The target was a hydroxyacylglutathione hydrolase from Cyanobacteriota.

Target sequence: MEIERLNALSDNYIFLLYDRAQKIAAVVDPAEPEPVFRRLEALQVDLVAIFNTHHHGDHVGANQALINRYPHLCVYGERRIAVAFRGSSCF

Starting nanobody, numbered sequentially along the chain: QVQLQESGGGLVQPGGSLRLSCAASGSNISGMILGWYRQAPGKQRELVAAINSDGNTVYADSVKGRFTISRDNAKNTVYLQMNSLKPEDTAVYYCTAFDPSRFRRYWGQGTQVTVSS

All structures and binding outcomes here came from prediction, and none was measured.

## Round 1

The nanobody first received p.Asn52Phe/p.Val58Gln in CDR2. Asn52 had hydrogen-bonded to target Ser88 and the backbone of Pro71 and Leu73 while contacting His72, Cys74 and Cys90; Val58 had rested on target Pro71 and His72. The pair was predicted to be damaging, and no reliable complex emerged. Phenylalanine may have been too bulky, although glutamine's polarity could also have contributed.

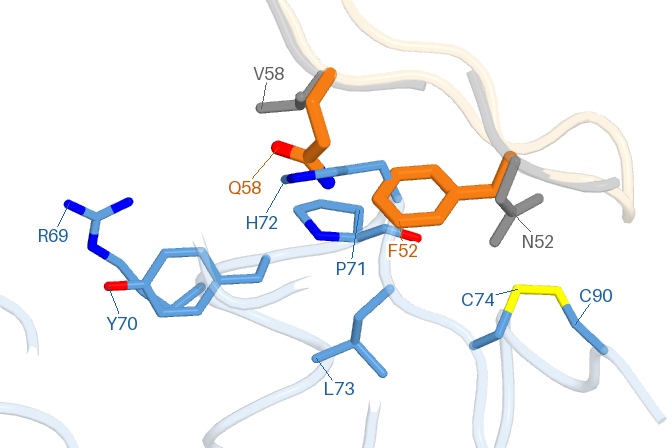
The p.Asn52Phe/p.Val58Gln variant on the earlier pose near target Pro71, His72 and Cys74, with old side chains gray, new ones orange and target residues blue. Here and below, any dashes link polar atoms that lie close in one sampled model; only those that persist from model to model count as bonds in the text.

## Round 2

The starting design next received p.Ser53Tyr/p.Phe103Met. Ser53 in CDR2 had grazed target Cys74 and Cys90, whereas Phe103 in CDR3 had packed against target Met1, Leu17, Tyr18, Ile24, Ala25 and Ala26. Modelling indicated a damaging result, with no dependable pose. Flexible methionine may have covered this largely hydrophobic patch less well than a flat ring, or tyrosine may have lacked room.

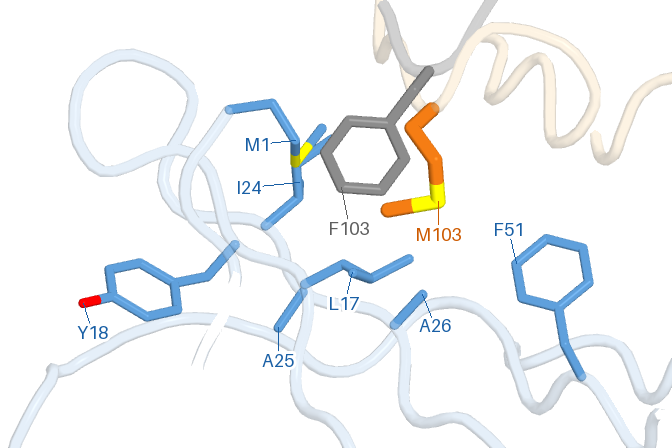
The p.Phe103Met edit beside target Met1, Leu17 and Ile24.

## Round 3

Two CDR2 threonines were introduced by p.Ala50Thr/p.Asn52Thr. Ala50 had touched target His72, and Asn52 had bonded to target Pro71, Leu73 and Ser88. This combination was predicted to be advantageous and became the best design so far. Thr50 kept His72, and Thr52 packed against target Cys74, Ser88 and Cys90 without the former hydrogen bonds. Binder Ile33 and Asp54 also lost some packing, so the contacts did not explain the gain.

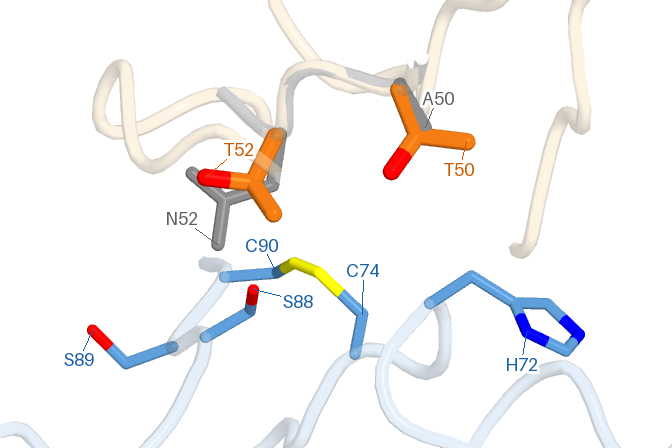
The p.Ala50Thr/p.Asn52Thr edits near target His72, Cys74 and Cys90, with the old binder laid onto the new pose.

## Round 4

The round 3 design received p.Thr50Val/p.Arg105Lys. Thr50 had contacted target His72. Arg105 in CDR3 had formed a salt bridge with target Asp46, leaned on Ile24 and bonded through its own backbone to Gln22. The predicted effect was severely damaging, leaving the binder without a credible placement. Lysine retained the charge but perhaps lacked arginine's reach and bonding geometry; a cost from valine could not be excluded.

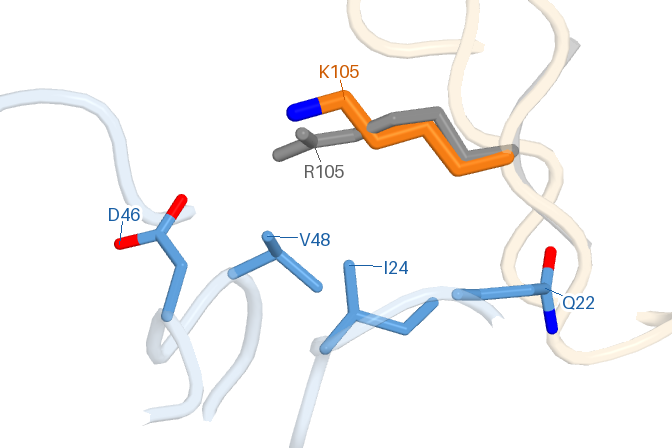
The p.Arg105Lys edit beside target Gln22, Ile24 and Asp46.

## Round 5

In p.Asn56Arg/p.Ser101Arg, CDR2 residue Asn56 had touched target Ser88, and CDR3 residue Ser101 had lacked a stable partner. The edits were predicted to be tolerated, with little change, and were not retained. Arg56 bonded to the backbone of target Pro71, Leu73 and Gly87, while Arg101 remained unengaged. The cost of ordering and desolvating a long side chain may have offset the new bonds.

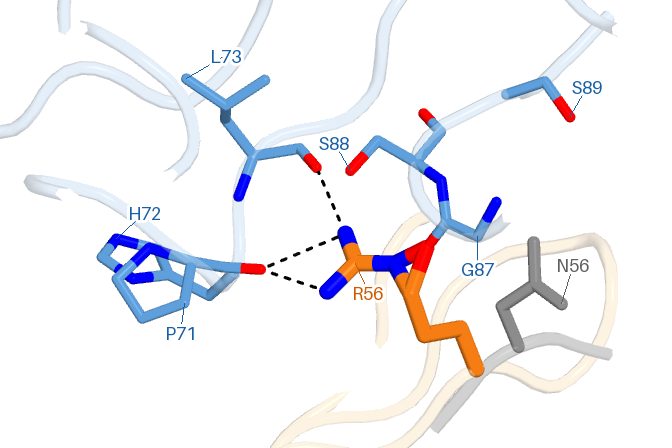
The p.Asn56Arg edit near target Pro71, Leu73 and Gly87.

## Round 6

The next pair was p.Ile33Gly/p.Ser101Arg. Ile33 in CDR1 had packed against target Cys74, and Ser101 had made no lasting contact. Predicted to be advantageous, this variant became the best design so far. Gly33 only brushed target Cys74 and Tyr76, but the binder's Gly31 backbone gained a hydrogen bond to Tyr76, and its Ser53 reached target Cys90. Removing bulk plausibly let CDR1 settle closer, although an indirect effect of the still unengaged Arg101 remained possible.

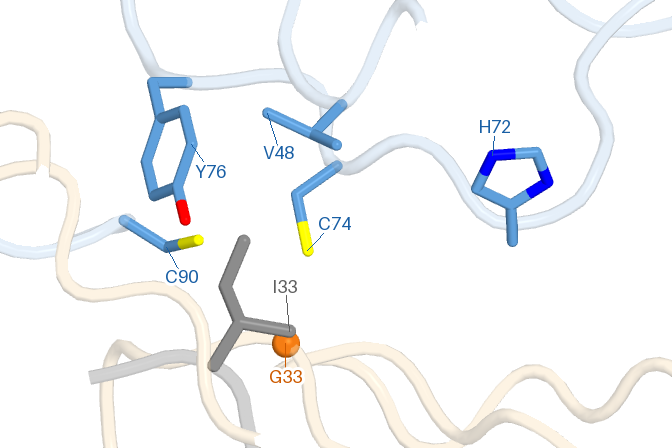
The p.Ile33Gly edit near target Cys74 and Tyr76.

## Round 7

The round 6 design received p.Asp54Ile/p.Arg102Gly, at CDR2 and CDR3 positions with no persistent target contact. Both edits together were predicted to be tolerated, without benefit, and were set aside. Neither replacement engaged the target, suggesting that these side chains contributed little.

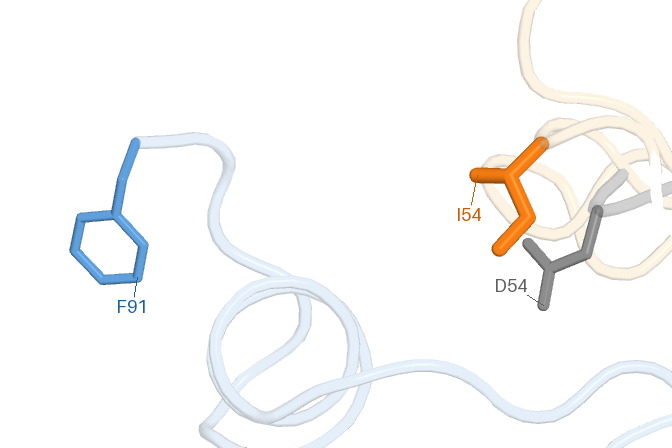
The p.Asp54Ile edit with target Phe91.

## Round 8

Before p.Gly31Pro/p.Phe98Leu, the Gly31 backbone had bonded to target Tyr76, and Phe98 in CDR3 had covered target Ile24 and Val48. The prediction for this pair was damaging. Pro31 merely grazed Tyr76, Leu98 kept only Val48, and binder Arg105 lost its salt bridge to target Asp46. Proline's rigid backbone, lacking an amide hydrogen, and leucine's smaller surface could each have contributed.

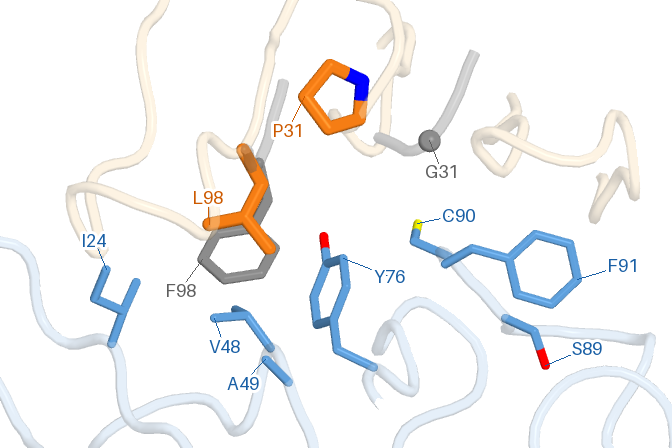
The p.Gly31Pro/p.Phe98Leu edits with target Ile24, Val48 and Tyr76.

## Round 9

Both CDR3 phenylalanines were replaced in p.Phe98Tyr/p.Phe103Asn. Phe98 had contacted target Ile24 and Val48; Phe103 had spanned target Met1, Leu17 to Asp19 and Ile24 to Ala26, with its backbone bonded to Gln22. The variant was predicted to be severely damaging and could not be placed reliably. Both edits brought polar groups to mostly nonpolar surfaces, probably an unfavorable exchange.

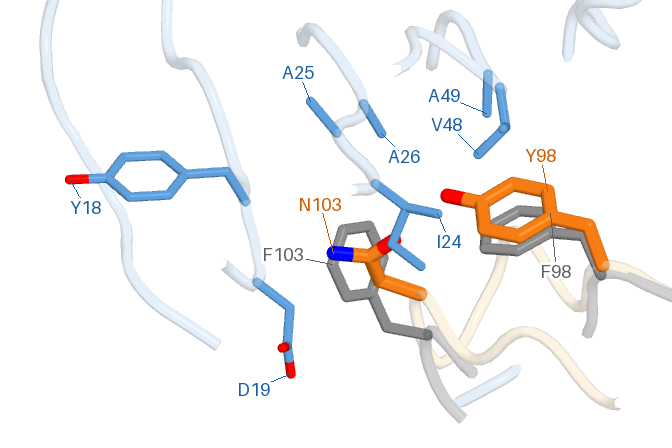
The p.Phe98Tyr/p.Phe103Asn variant on the earlier pose near target Ile24, Ala26 and Val48.

## Round 10

Larger CDR3 side chains came with p.Pro100Tyr/p.Phe103Trp. Pro100 had packed against target Phe51 and Tyr76, and Phe103 had occupied the patch around target Leu17 and Ile24. A strongly damaging effect was computed, and the pose became uncertain. Either ring may have overfilled its site, and losing proline may have loosened the loop.

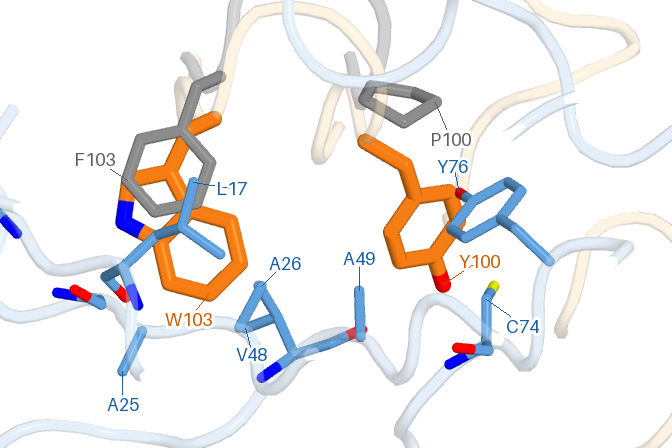
The p.Pro100Tyr/p.Phe103Trp variant on the earlier pose near target Leu17, Ile24 and Tyr76.

## Round 11

For p.Gly33Tyr/p.Thr50Glu, Gly33 had lightly touched target Cys74 and Tyr76, and Thr50 had rested against target His72. These edits were predicted to be highly damaging, with no trustworthy complex. Tyrosine may have blocked the close approach that glycine allowed, while glutamate may have placed a charge in a confined space.

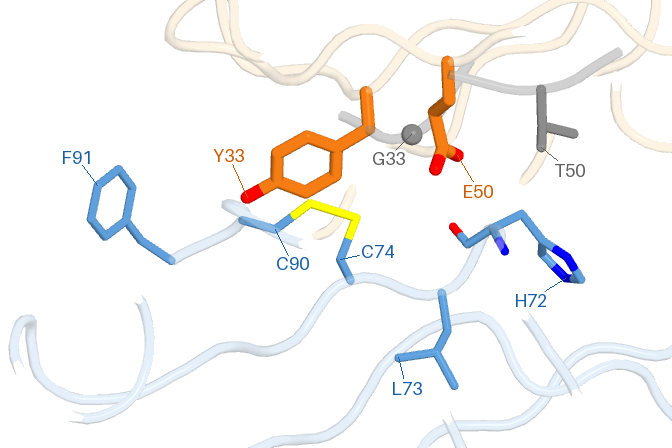
The p.Gly33Tyr/p.Thr50Glu edits near target His72, Leu73 and Cys74.

## Round 12

The edits p.Asp54Ser/p.Pro100Lys replaced an unengaged aspartate and the proline lying against target Phe51 and Tyr76. The outcome was predicted to be severely damaging, and no convincing pose was found. Because position 54 had accepted isoleucine in round 7, the likelier cause was long, charged lysine displacing a compact ring from an aromatic surface.

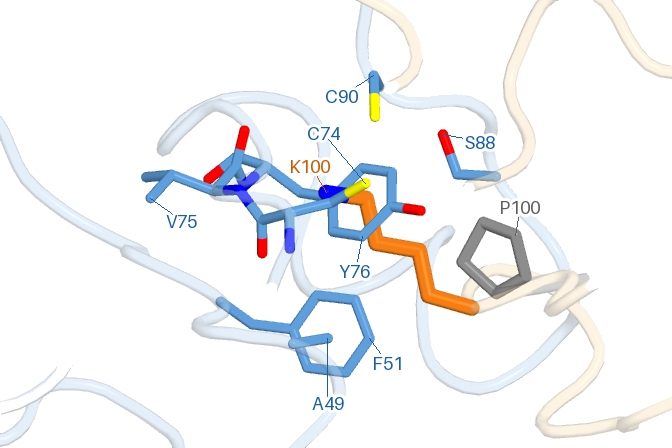
The p.Pro100Lys edit on the earlier pose near target Phe51 and Tyr76.

## Round 13

CDR2 was edited with p.Thr52Tyr/p.Asp54Ala. Thr52 had packed against target Cys74, while Asp54 had no regular partner. Modelling marked the pair as strongly damaging. Tyr52 bonded to the backbone of target Pro71 and Leu73 and added packing, and Ala54 stayed free. However, the pose shifted, and binder Gly31, Thr50 and Ser53 lost their contacts with target Tyr76, His72 and Cys90, respectively. The large ring probably gained its contacts by displacing its neighbors.

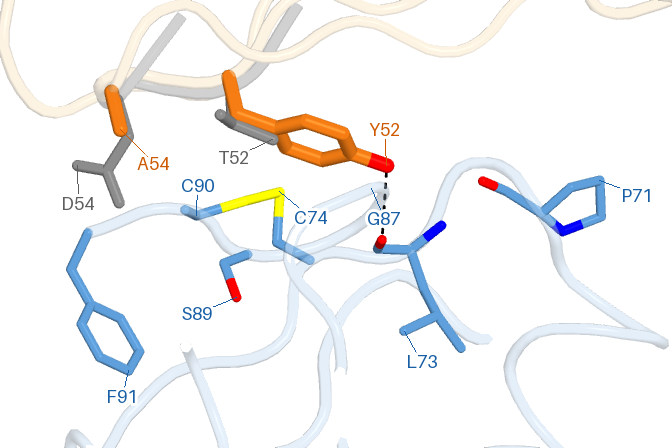
The p.Thr52Tyr/p.Asp54Ala edits near target Pro71, Leu73 and Cys74, with the old binder laid onto the new pose.

## Round 14

In the round 6 design, which now received p.Asn56Arg/p.Val58Met, Asn56 had no steady contact and Val58 touched target Pro71. The pair was predicted to be advantageous, giving a new best design so far. Arg56 bonded to the backbone of target Pro71 and Leu73, and Met58 kept Pro71. Binder framework residue Leu47 gained target His72 and binder Arg101 gained target Val83, while binder Ser53 lost target Cys90. Since Arg56 had brought no gain in round 5, the benefit may have depended on Met58 or the altered CDR1.

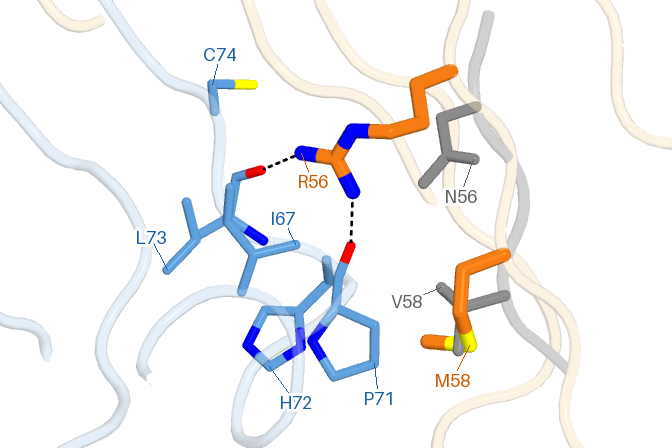
The p.Asn56Arg/p.Val58Met edits beside target Pro71, His72 and Leu73.

## Round 15

That design received p.Arg56Asn/p.Phe98Tyr. Arg56 had bonded to the backbone of target Pro71 and Leu73, and Phe98 had covered target Ile24, Val48 and Ala49. The predicted result was severely damaging, without a reliable pose. Earlier designs had docked with Asn56, so suspicion fell mainly on the tyrosine hydroxyl at a nonpolar site, also present in round 9.

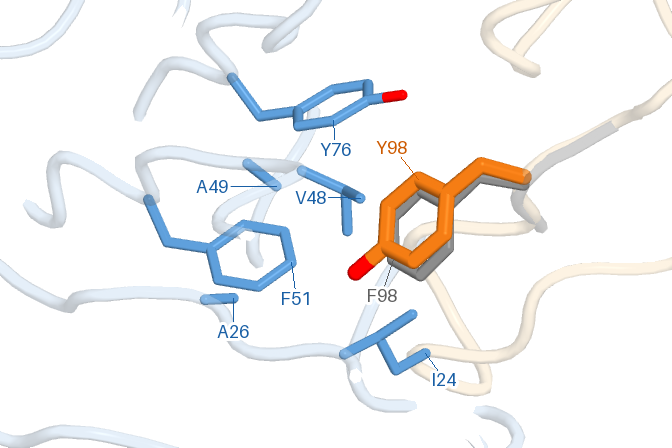
The p.Phe98Tyr edit on the earlier pose near target Ile24, Val48 and Ala49.

## Round 16

Two CDR3 arginines were exchanged in p.Arg102Ser/p.Arg104Pro. Arg102 had no stable contact, and Arg104 had only skimmed target Gln22. The pair was predicted to be highly damaging, and its placement was unresolved. Lost contacts offered little explanation. As position 102 had accepted glycine, proline may have distorted the backbone between binder Phe103 and Arg105.

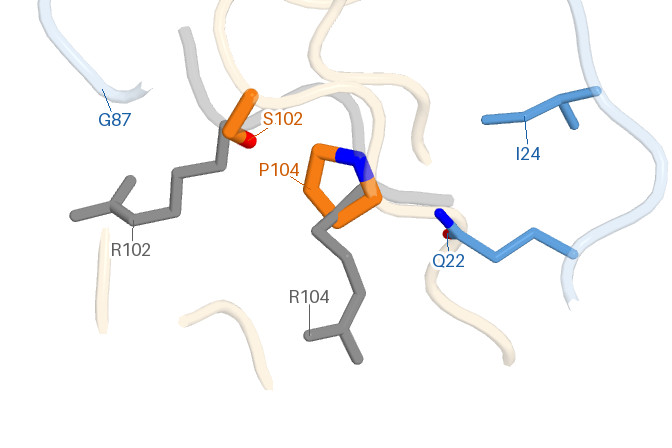
The p.Arg102Ser/p.Arg104Pro variant on the earlier pose near target Gln22 and Ile24.

## Round 17

With p.Met58Thr/p.Phe103Ile, the edited sites were Met58, against target Pro71, and Phe103, across the broad patch around target Leu17 and Ile24. A damaging effect was predicted. Thr58 kept Pro71, but Ile103 reached only target Met1 and Phe51, and binder Leu47 and Arg101 lost their contacts. Hydrophobicity alone seemed insufficient without phenylalanine's shape, although threonine may have shared the cost.

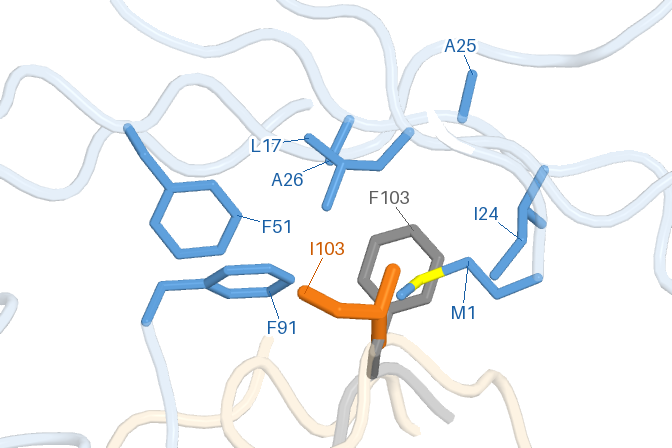
The p.Phe103Ile edit near target Met1, Ile24 and Phe51.

## Round 18

The pair p.Thr50Leu/p.Arg105Tyr replaced the threonine against target His72 and the arginine engaging target Gln22, Ile24 and Asp46. It was predicted to be severely damaging and yielded no dependable complex. Tyrosine could not form the salt bridge, and leucine may have crowded His72. As in round 4, the two positions changed together, so their effects were inseparable.

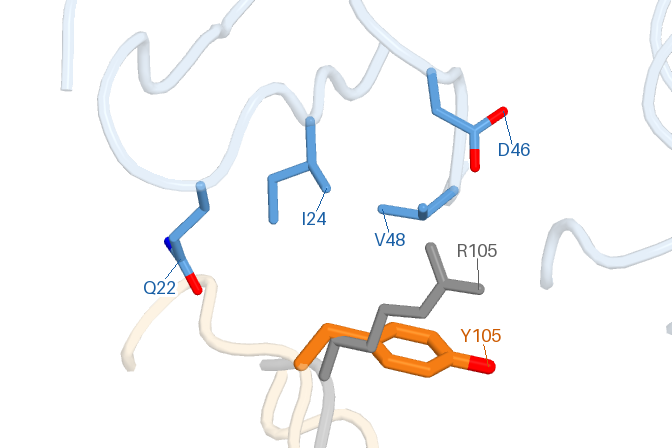
The p.Arg105Tyr edit beside target Gln22, Ile24 and Asp46.

## Round 19

The round 14 design received p.Gly31Thr/p.Thr50Ala. The Gly31 backbone had bonded to target Tyr76, and Thr50 had touched target His72. This variant was predicted to be advantageous and was kept. Both contacts persisted, while binder Arg101 lost target Val83, leaving the gain unexplained by contacts. Threonine may have steadied CDR1 while preserving the backbone bond that proline had lost.

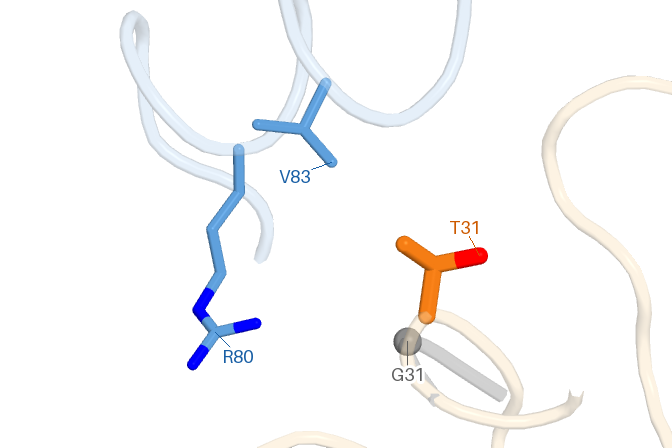
The p.Gly31Thr edit with target Arg80 and Val83.

## Overall best design

The round 19 design was the best overall, with a confidently modelled interface and a large predicted advantage over the start. It carried p.Gly31Thr/p.Ile33Gly/p.Asn52Thr/p.Asn56Arg/p.Val58Met/p.Ser101Arg, with position 50 back at alanine.

Final sequence: QVQLQESGGGLVQPGGSLRLSCAASGSNISTMGLGWYRQAPGKQRELVAAITSDGRTMYADSVKGRFTISRDNAKNTVYLQMNSLKPEDTAVYYCTAFDPRRFRRYWGQGTQVTVSS

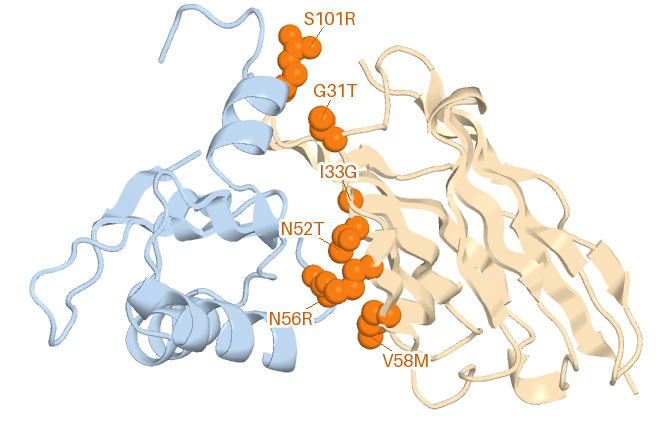
The final complex, with the target pale blue, the binder pale orange and side chains that differ from the start as orange spheres.

## What the predictions favored

Because edits came in pairs, individual preferences remained inferences. In CDR3, the predictions favored Phe103 on the target strands around Leu17 and Ile24, Phe98 on target Ile24, Val48 and Ala49, compact Pro100 against target Phe51 and Tyr76, and Arg105 paired with target Asp46. Every variant altering one of these was predicted to be damaging, even with similar chemistry.

Elsewhere, the predictions favored small binder residues: glycine at 33, threonine at 52 against target Cys74, and alanine or threonine at 50 against target His72. The target's Pro71 to Leu73 loop suited backbone hydrogen bonds from binder Arg56 and nonpolar packing from binder Met58 and Leu47, while target Tyr76 suited a backbone bond from binder Thr31. Binder Arg101 ended against target Ala84, and positions 54 and 102 appeared permissive.

The predictions argued against aromatic bulk at binder positions 33 and 52, polar groups at 98 and 103, and proline at 31 or 104. Added contacts were not expected to help when they displaced the rest of the interface.